The target was an antirestriction protein from an unclassified Methylobacterium.

Target sequence: MERSKDQPMSLSAFVLTARPLETIGQWQAAIDALGFKLTLEGEPHERIDALFGHLPAIWEGREAGFECMPGDEVAIEEFIEDSEELGSGGPWTQILEFSYVGTANIAGVAIAGAVYAHVTGGFFWEGEAGERVDAAEAVAYARRIEADIRTALASESA

Starting minibinder sequence: RRSRFRSREFRRVFGDREFPYSEATRRELESIVEKILEELKEKNPEAYKRFMRFLEENGTSPETLSQLIVLYLHLKRRQ

Here is the predicted structure of the unmutated complex.
Amino acid sequence: MERSKDQPMSLSAFVLTARPLETIGQWQAAIDALGFKLTLEGEPHERIDALFGHLPAIWEGREAGFECMPGDEVAIEEFIEDSEELGSGGPWTQILEFSYVGTANIAGVAIAGAVYAHVTGGFFWEGEAGERVDAAEAVAYARRIEADIRTALASESA
Amino acid sequence: RRSRFRSREFRRVFGDREFPYSEATRRELESIVEKILEELKEKNPEAYKRFMRFLEENGTSPETLSQLIVLYLHLKRRQ
Repeated sequence: MERSKDQPMSLSAFVLTARPLETIGQWQAAIDALGFKLTLEGEPHERIDALFGHLPAIWEGREAGFECMPGDEVAIEEFIEDSEELGSGGPWTQILEFSYVGTANIAGVAIAGAVYAHVTGGFFWEGEAGERVDAAEAVAYARRIEADIRTALASESA
Repeated sequence: RRSRFRSREFRRVFGDREFPYSEATRRELESIVEKILEELKEKNPEAYKRFMRFLEENGTSPETLSQLIVLYLHLKRRQ
């Protein structure tokens, strides 16, 4: 397989679900209820299906924001065609596409995406590793990623 | 591994741009990747060789360094 030396792309991750949340406030409430220290800096009444572009976020005092773009049936069909194994459990009505760069941002996307998958009964897809994280495993996944990123950031020049 | 998927609309809007980043962001990513590579060289030489190959083929942009960190975290998850 050839990996092009063309312009590098940001990291990608996804959530697929059949029962989407409506607003940023509902997303934040789910994050808070599970004890994560991630704050989405969108307006609480802002609709998730209207997100387009950068969503600022703070995780443990660090910039952890990401690009987020909701998709409908067309985007879902494109995703399933590319990743056939990931169509199971549907039919799906929403896909969220995430794009991000940075250490704390990895934690931000993992928490935001996995929590969304957890509370909506969907799944989180980590695009770089090619891994599906179902709703039942999503909280444990997010806690592990969070702990590992915290450790990486705490490491010092030694 | 599978190709990274992005929807057609996402690629239309975002596919040709680089994300802006600070020098502090780059230095942080480099420092973390350096420590990951030191660990792998000692504890998992096979993974070390794969990660070095990944960097040789893709360069050391902030995007690539972030990708390596994610790959490392998922490698650890499976152990």

All structures and effects on binding described here were predicted by computer, and none was measured.

## Mutant 1

With Asn58Ile + Val70Ala, the binder scored far below the starting design and could not be placed reliably on the target. Binder Val70, in helix 4, had rested against target Leu11, Ile106 and Glu126, whereas Asn58, in helix 3, had only grazed the target. Alanine probably left this largely hydrophobic patch underfilled, although neither replacement was tested alone.

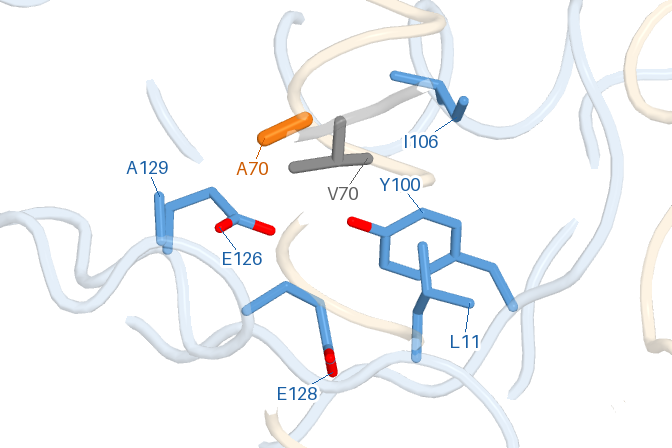
Val70Ala laid onto the earlier pose near target Leu11, Ile106 and Glu126, with the old side chain gray, the new one orange and target residues blue. Throughout, dashed lines are the polar contacts of just the one model drawn; the text follows the consensus of the predictions, so the two can differ.

## Mutant 2

Glu9Gln + Glu57Asp improved the modelled interface, and this mutant became the best design so far. Binder residue 9, in helix 1, lay against target Met69 before and after, while residue 57 made no lasting contact. Binder Phe19 gained contacts with target His54, Phe66 and Tyr100. Removing a negative charge at position 9 may have suited this acidic target, but its contribution was not isolated.

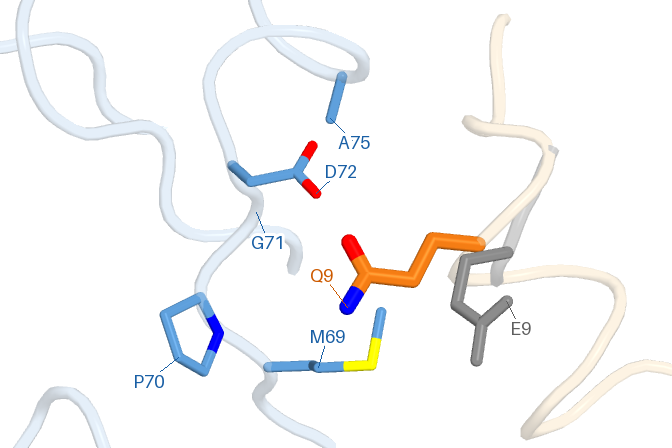
Glu9Gln beside target Met69, Pro70 and Asp72.

## Mutant 3

Arg77Ser was expected to be a weaker binder than the best design so far. The arginine, in helix 4, had formed a salt bridge with target Glu131 and lain against Tyr141 and Arg144; serine merely brushed Arg144. The long, positive side chain apparently contributed more than it cost in repulsion from that target arginine.

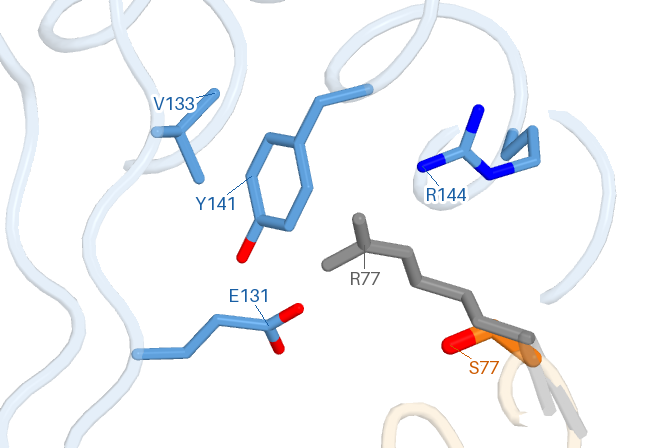
Arg77Ser with target Glu131, Tyr141 and Arg144.

## Mutant 4

The modelled interaction got stronger with Ser7Thr, which was carried forward. In the binder's N-terminal loop, threonine kept serine's contact with target Ala75 and its hydrogen bonds to Glu97, and also packed against Glu97. Its extra methyl group plausibly tightened the fit without sacrificing the hydroxyl. Nearby, binder Arg2 gained contacts, while binder Arg4 lost its salt bridge to target Glu128.

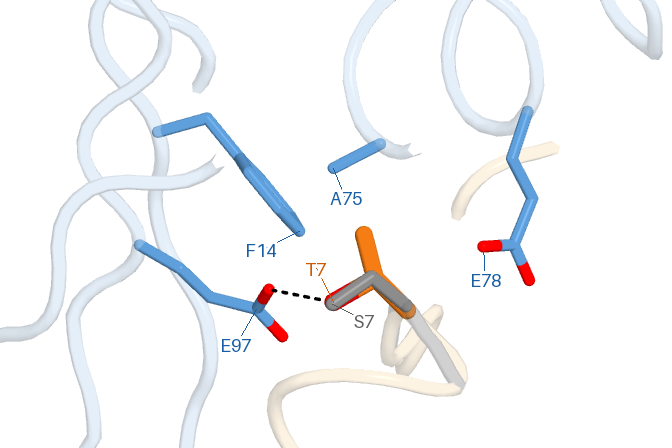
Ser7Thr next to target Ala75 and Glu97.

## Mutant 5

Arg2Ile + Phe14Val + Lys35Asn scored far below the best design so far. Binder residue 2 lost its contacts with target Phe79, Leu86 and Trp125, and residue 14, in helix 1, those with target Gly53 and Met69. In helix 2, Asn35 only skimmed target Ser155, where lysine had packed, and the whole binder shifted. Valine may have been too short to replace the aromatic ring, though any of these losses could have mattered.

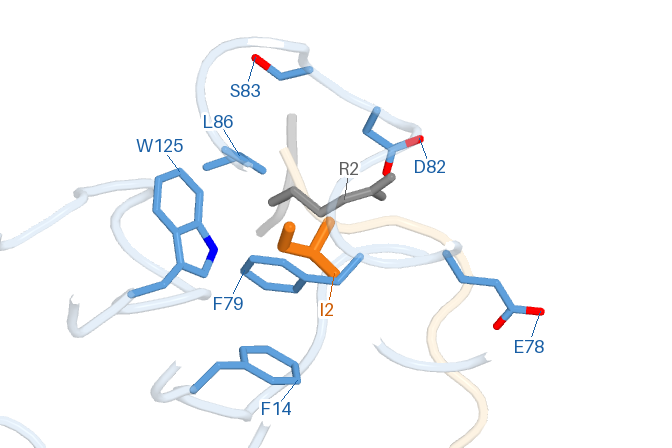
Arg2Ile with target Phe79, Leu86 and Trp125.

## Mutant 6

Arg2Pro + Glu63Gly + Arg78Lys scored above the best design so far and took its place. Proline gave up the arginine's contacts and only grazed target Glu128. In helix 4, Gly63 retained little of glutamate's packing against target Pro8, Met9 and Val101, and residue 78 had no steady partner in either form.

These direct contacts did not explain the gain. Binder Ser3, however, acquired a backbone-to-backbone hydrogen bond with target Glu128, and binder Phe5 reached target Asp82. A rearranged loop, or the removal of another negative charge, may have helped.

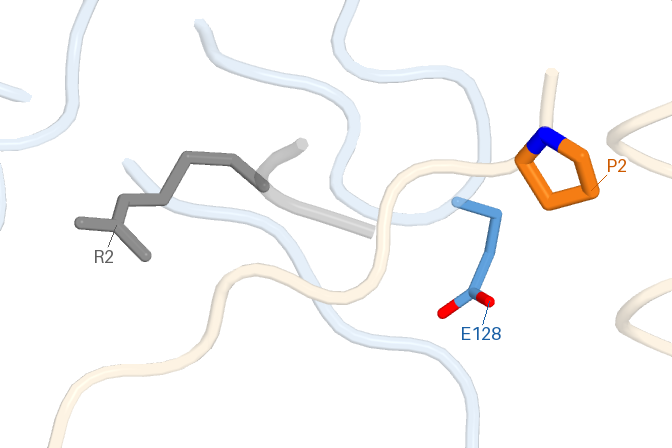
Arg2Pro near target Glu128, with the old binder laid onto the new pose.

## Mutant 7

The modelled interface deteriorated with Arg1Asn + Ser61Gly + Gln67Gly. Binder Gln67, in helix 4, had packed against target Leu11 and hydrogen-bonded to Glu128, but glycine scarcely reached either. Loop residue 61 lost its contact with target Met9, while residue 1 had little to lose. The glycines probably cost both contact area and backbone rigidity.

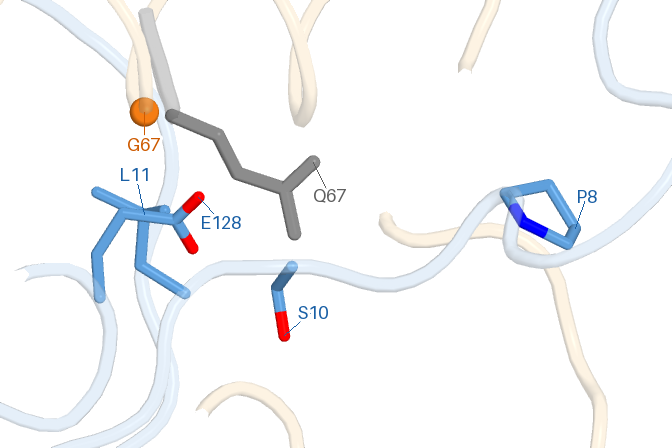
Gln67Gly beside target Leu11 and Glu128.

## Mutant 8

Phe14Tyr + Arg17Phe + Phe19Leu weakened the modelled interaction. In the binder's strand, Phe17 could not reproduce the salt bridge to target Glu67, and Leu19 touched Glu67 but no longer Ser10, Ser99 or Val101. Binder Tyr14 traded packing against target Glu67, Met69 and Ser99 for contact with Gly53, including a hydrogen bond to its backbone. The strand's lost charge and aromatic surface offered a plausible explanation.

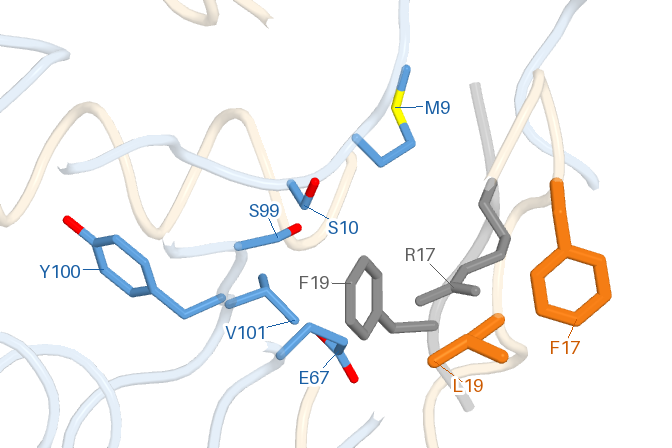
Phe19Leu and Arg17Phe with target Ser10, Glu67, Ser99 and Val101.

## Mutant 9

Phe14Leu + Leu29Phe + Leu73Arg was expected to be a much weaker binder, and no dependable bound arrangement emerged. The replacements removed a ring from beside target Met69, added bulk where binder Leu29 had met target Gly102 and Thr103, and put a charge where binder Leu73 had met target Asp148 and Ile149. Each could have disrupted close packing.

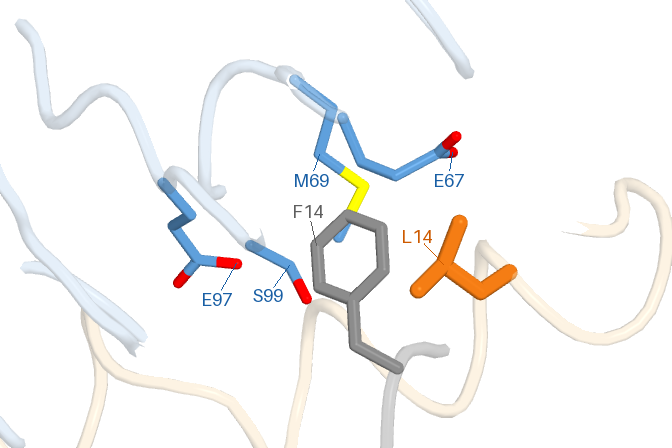
Phe14Leu laid onto the earlier pose, near target Glu67, Met69 and Ser99.

## Mutant 10

Phe14Tyr + Lys35Arg + Gln67Arg scored about level with the best design so far and was not adopted. Binder Tyr14 stayed against target Met69 and hydrogen-bonded to the Gly53 backbone. Binder Arg35 bonded to the backbone of target Ala152, and binder Arg67 formed a salt bridge with target Glu128 while still touching Leu11. The new polar contacts brought no net gain, perhaps because binder Ser3 lost its hydrogen bonds to the target backbone.

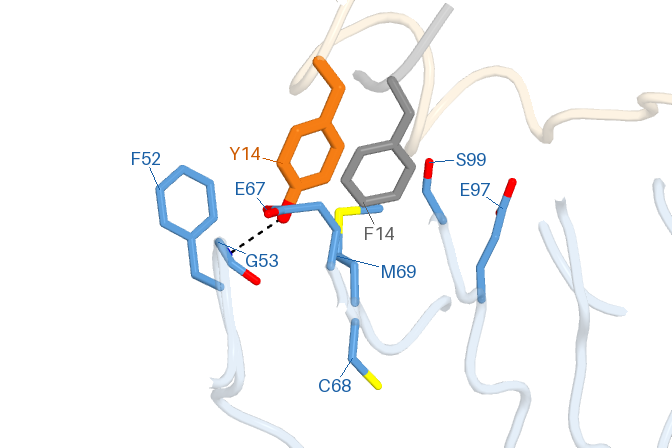
Phe14Tyr among target Gly53, Glu67, Met69 and Ser99.

## Mutant 11

With Val13Asn + Phe14Tyr, the modelled interface deteriorated sharply. Binder Val13 had packed against target Phe52 and Met69; now neither replaced residue held a steady contact, and the binder moved. Since Tyr14 had been accommodated in mutant 10, suspicion fell on the polar asparagine facing a hydrophobic surface, alone or in combination with the tyrosine.

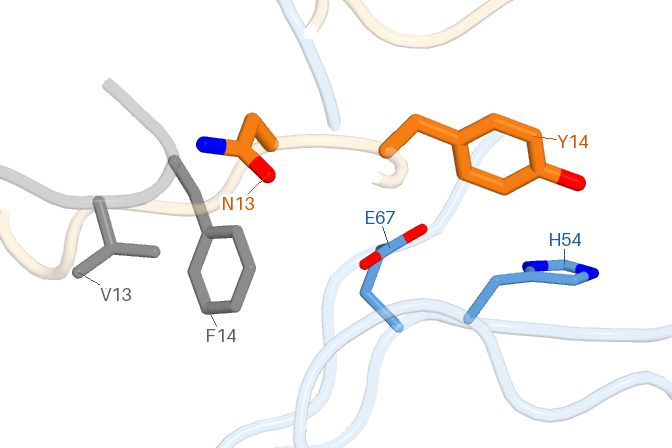
Val13Asn and Phe14Tyr with target His54 and Glu67, the old binder laid onto the new pose.

## Mutant 12

The modelled interaction got much weaker with Leu73Met + Arg77Tyr. Binder Met73 preserved the contacts with target Asp148 and Ile149 and added Ile145. Binder Tyr77 still touched target Arg144 but lost Tyr141 and the salt bridge to Glu131. This echoed Arg77Ser, although the contacts did not show why the decline was larger.

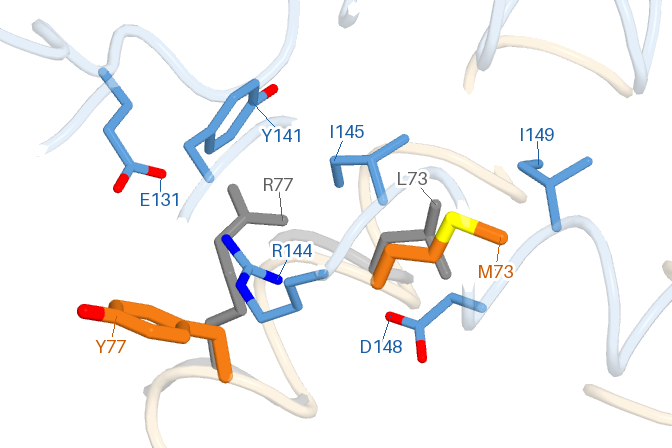
Leu73Met and Arg77Tyr facing target Glu131, Tyr141, Arg144, Asp148 and Ile149.

## Mutant 13

Ser3Arg + Gln9Asn + Gln67Lys scored below the best design so far. In that design, binder Gln9 touched target Met69 and hydrogen-bonded to the backbone of Pro70 and Asp72; the shorter asparagine did neither. Binder Arg3 lost serine's bonds to target Gly127 and Glu128, and the binder changed position. A salt bridge from binder Lys67 to target Glu128 apparently failed to compensate.

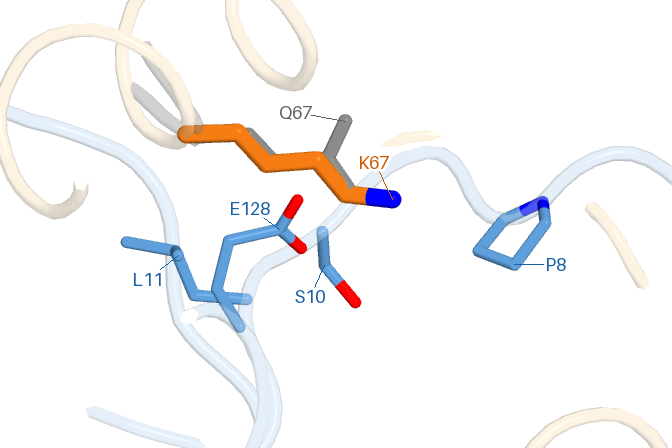
Gln67Lys next to target Leu11 and Glu128.

## Mutant 14

A much weaker binder was expected from Phe14Gln + Gly59Lys + Ile69Tyr. Binder Gln14 lost the ring's packing and only brushed target Phe52, while loop residue 59 remained without a partner. In helix 4, Tyr69 reached target Thr103 and Ile149 as well as Ile106, but the binder shifted. The lost hydrophobic anchor, the added bulk or both may have displaced it.

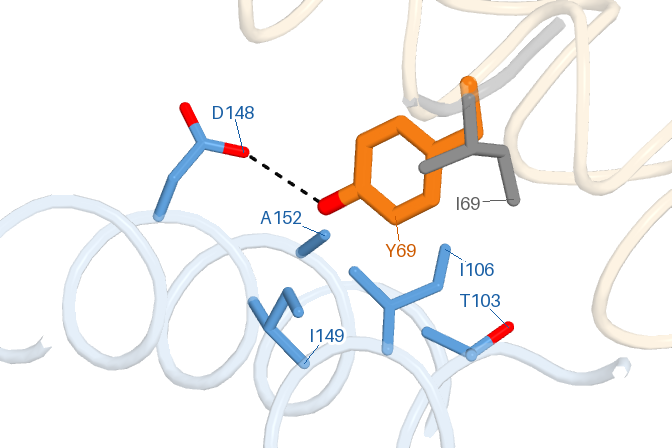
Ile69Tyr among target Thr103, Ile106 and Ile149.

## Mutant 15

Leu29Gln alone scored far below the best design so far, leaving the binder's placement uncertain. The leucine, in helix 2, had covered target Gly102 and Thr103. Glutamine is similar in size, but its amide is costly to bury without hydrogen-bond partners. Leu29 therefore seemed to supply important nonpolar packing, for the interface or for the binder's own fold.

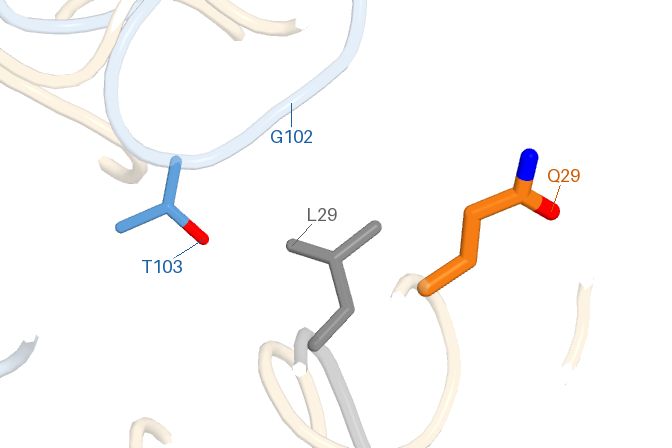
Leu29Gln laid onto the earlier pose beside target Gly102 and Thr103.

## Mutant 16

Gln9Arg + Phe14Tyr made the modelled interaction much weaker. Both helix 1 positions lost their steady contacts, including those with target Met69, and binder Phe10 came away from target Ser12 and Phe14. A positive charge at position 9 was thus no guarantee of a gain near an acidic surface; glutamine's length and hydrogen bonding may have mattered more.

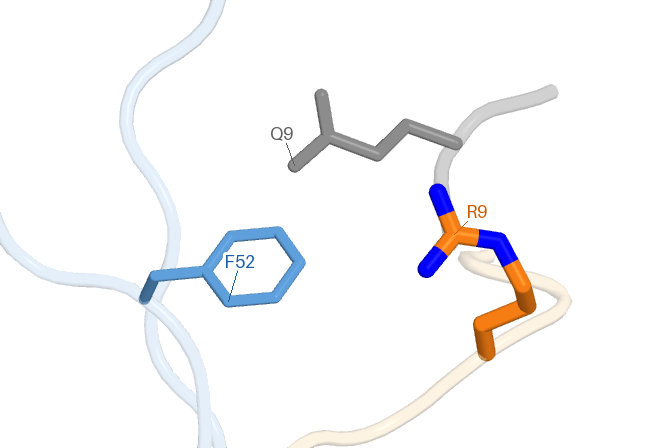
Gln9Arg with target Phe52, the old binder laid onto the new pose.

## Mutant 17

The modelled interface deteriorated severely with Arg17Trp + Glu28Leu + Ile69Tyr, and no reliable complex was predicted. Binder Arg17 and Glu28 had formed salt bridges with target Glu67 and Arg62, respectively, which uncharged side chains could not maintain. Tyrosine at binder position 69, also present in mutant 14, may have added crowding near target Ile106.

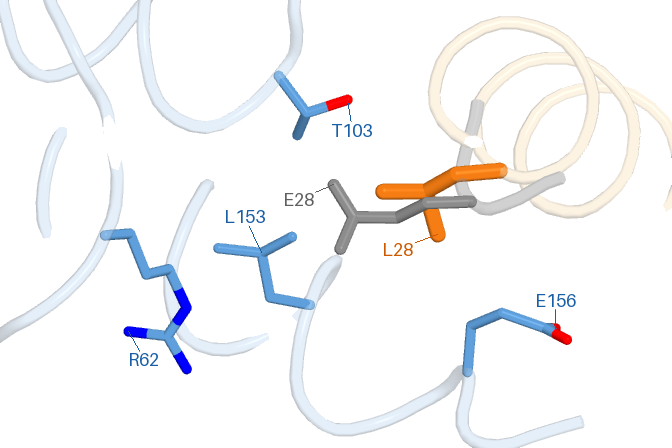
Glu28Leu laid onto the earlier pose near target Arg62, Leu153 and Glu156.

## Mutant 18

Gln9Leu + Glu18Ile + Leu73Ile was expected to be a far weaker binder. Binder Leu9 still touched target Met69 but lacked the amide that had bonded to the backbone of Pro70 and Asp72. Strand residue 18 lost only a glancing contact, and binder Ile73 stayed against target Asp148 and Ile149. The missing hydrogen bonds were one possible cause, and a β-branched residue in helix 4 another.

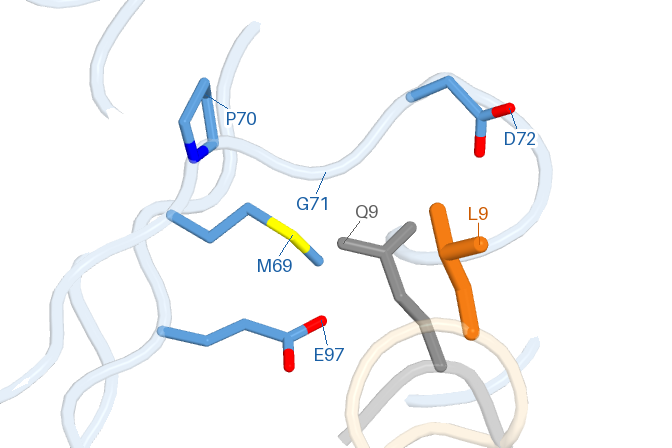
Gln9Leu beside target Met69, Pro70 and Asp72.

## The resulting design

The best design overall was mutant 6, which carried Arg2Pro + Ser7Thr + Glu9Gln + Glu57Asp + Glu63Gly + Arg78Lys. It scored far above the starting design, and its interface was predicted with confidence.

Final sequence: RPSRFRTRQFRRVFGDREFPYSEATRRELESIVEKILEELKEKNPEAYKRFMRFLEDNGTSPGTLSQLIVLYLHLKRKQ

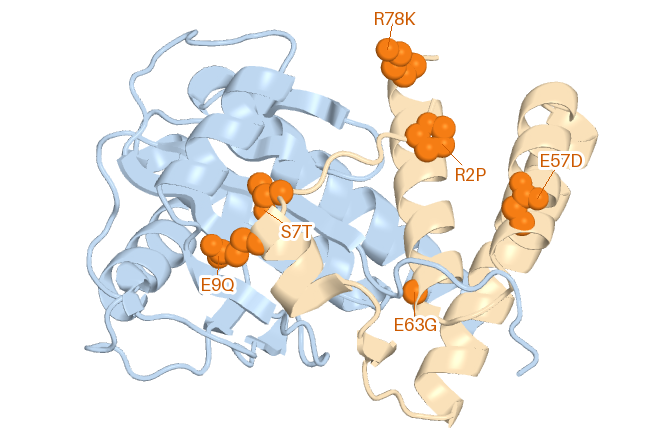
The whole final complex, with the target pale blue, the binder pale orange and side chains that differ from the start as orange spheres.

Single replacements gave the clearest evidence. The predictions favored threonine over serine at binder position 7, beside target Glu97; nonpolar leucine over glutamine at 29, against target Gly102 and Thr103; and arginine over serine at 77, paired with target Glu131.

Combined replacements and contacts supported the rest less directly. The predictions favored hydrophobic Val13 and Phe14 in the binder around target Met69, aromatic rings at binder positions 10 and 19 against the target's strands, and aliphatic side chains at 69, 70 and 73 over target Leu11, Ile106 and Ile149. Around these patches, they favored glutamine at binder position 9 for hydrogen bonds to the target backbone, a positive charge at 17 for target Glu67, a negative charge at 28 for target Arg62, and a long polar side chain at 67 for target Glu128.

The predictions generally went against mutants that shrank the hydrophobic anchors or made them strongly polar, put aromatic bulk at binder position 29 or 69, or removed the salt bridges at 17, 28 or 77. New contacts elsewhere did not make up for such changes.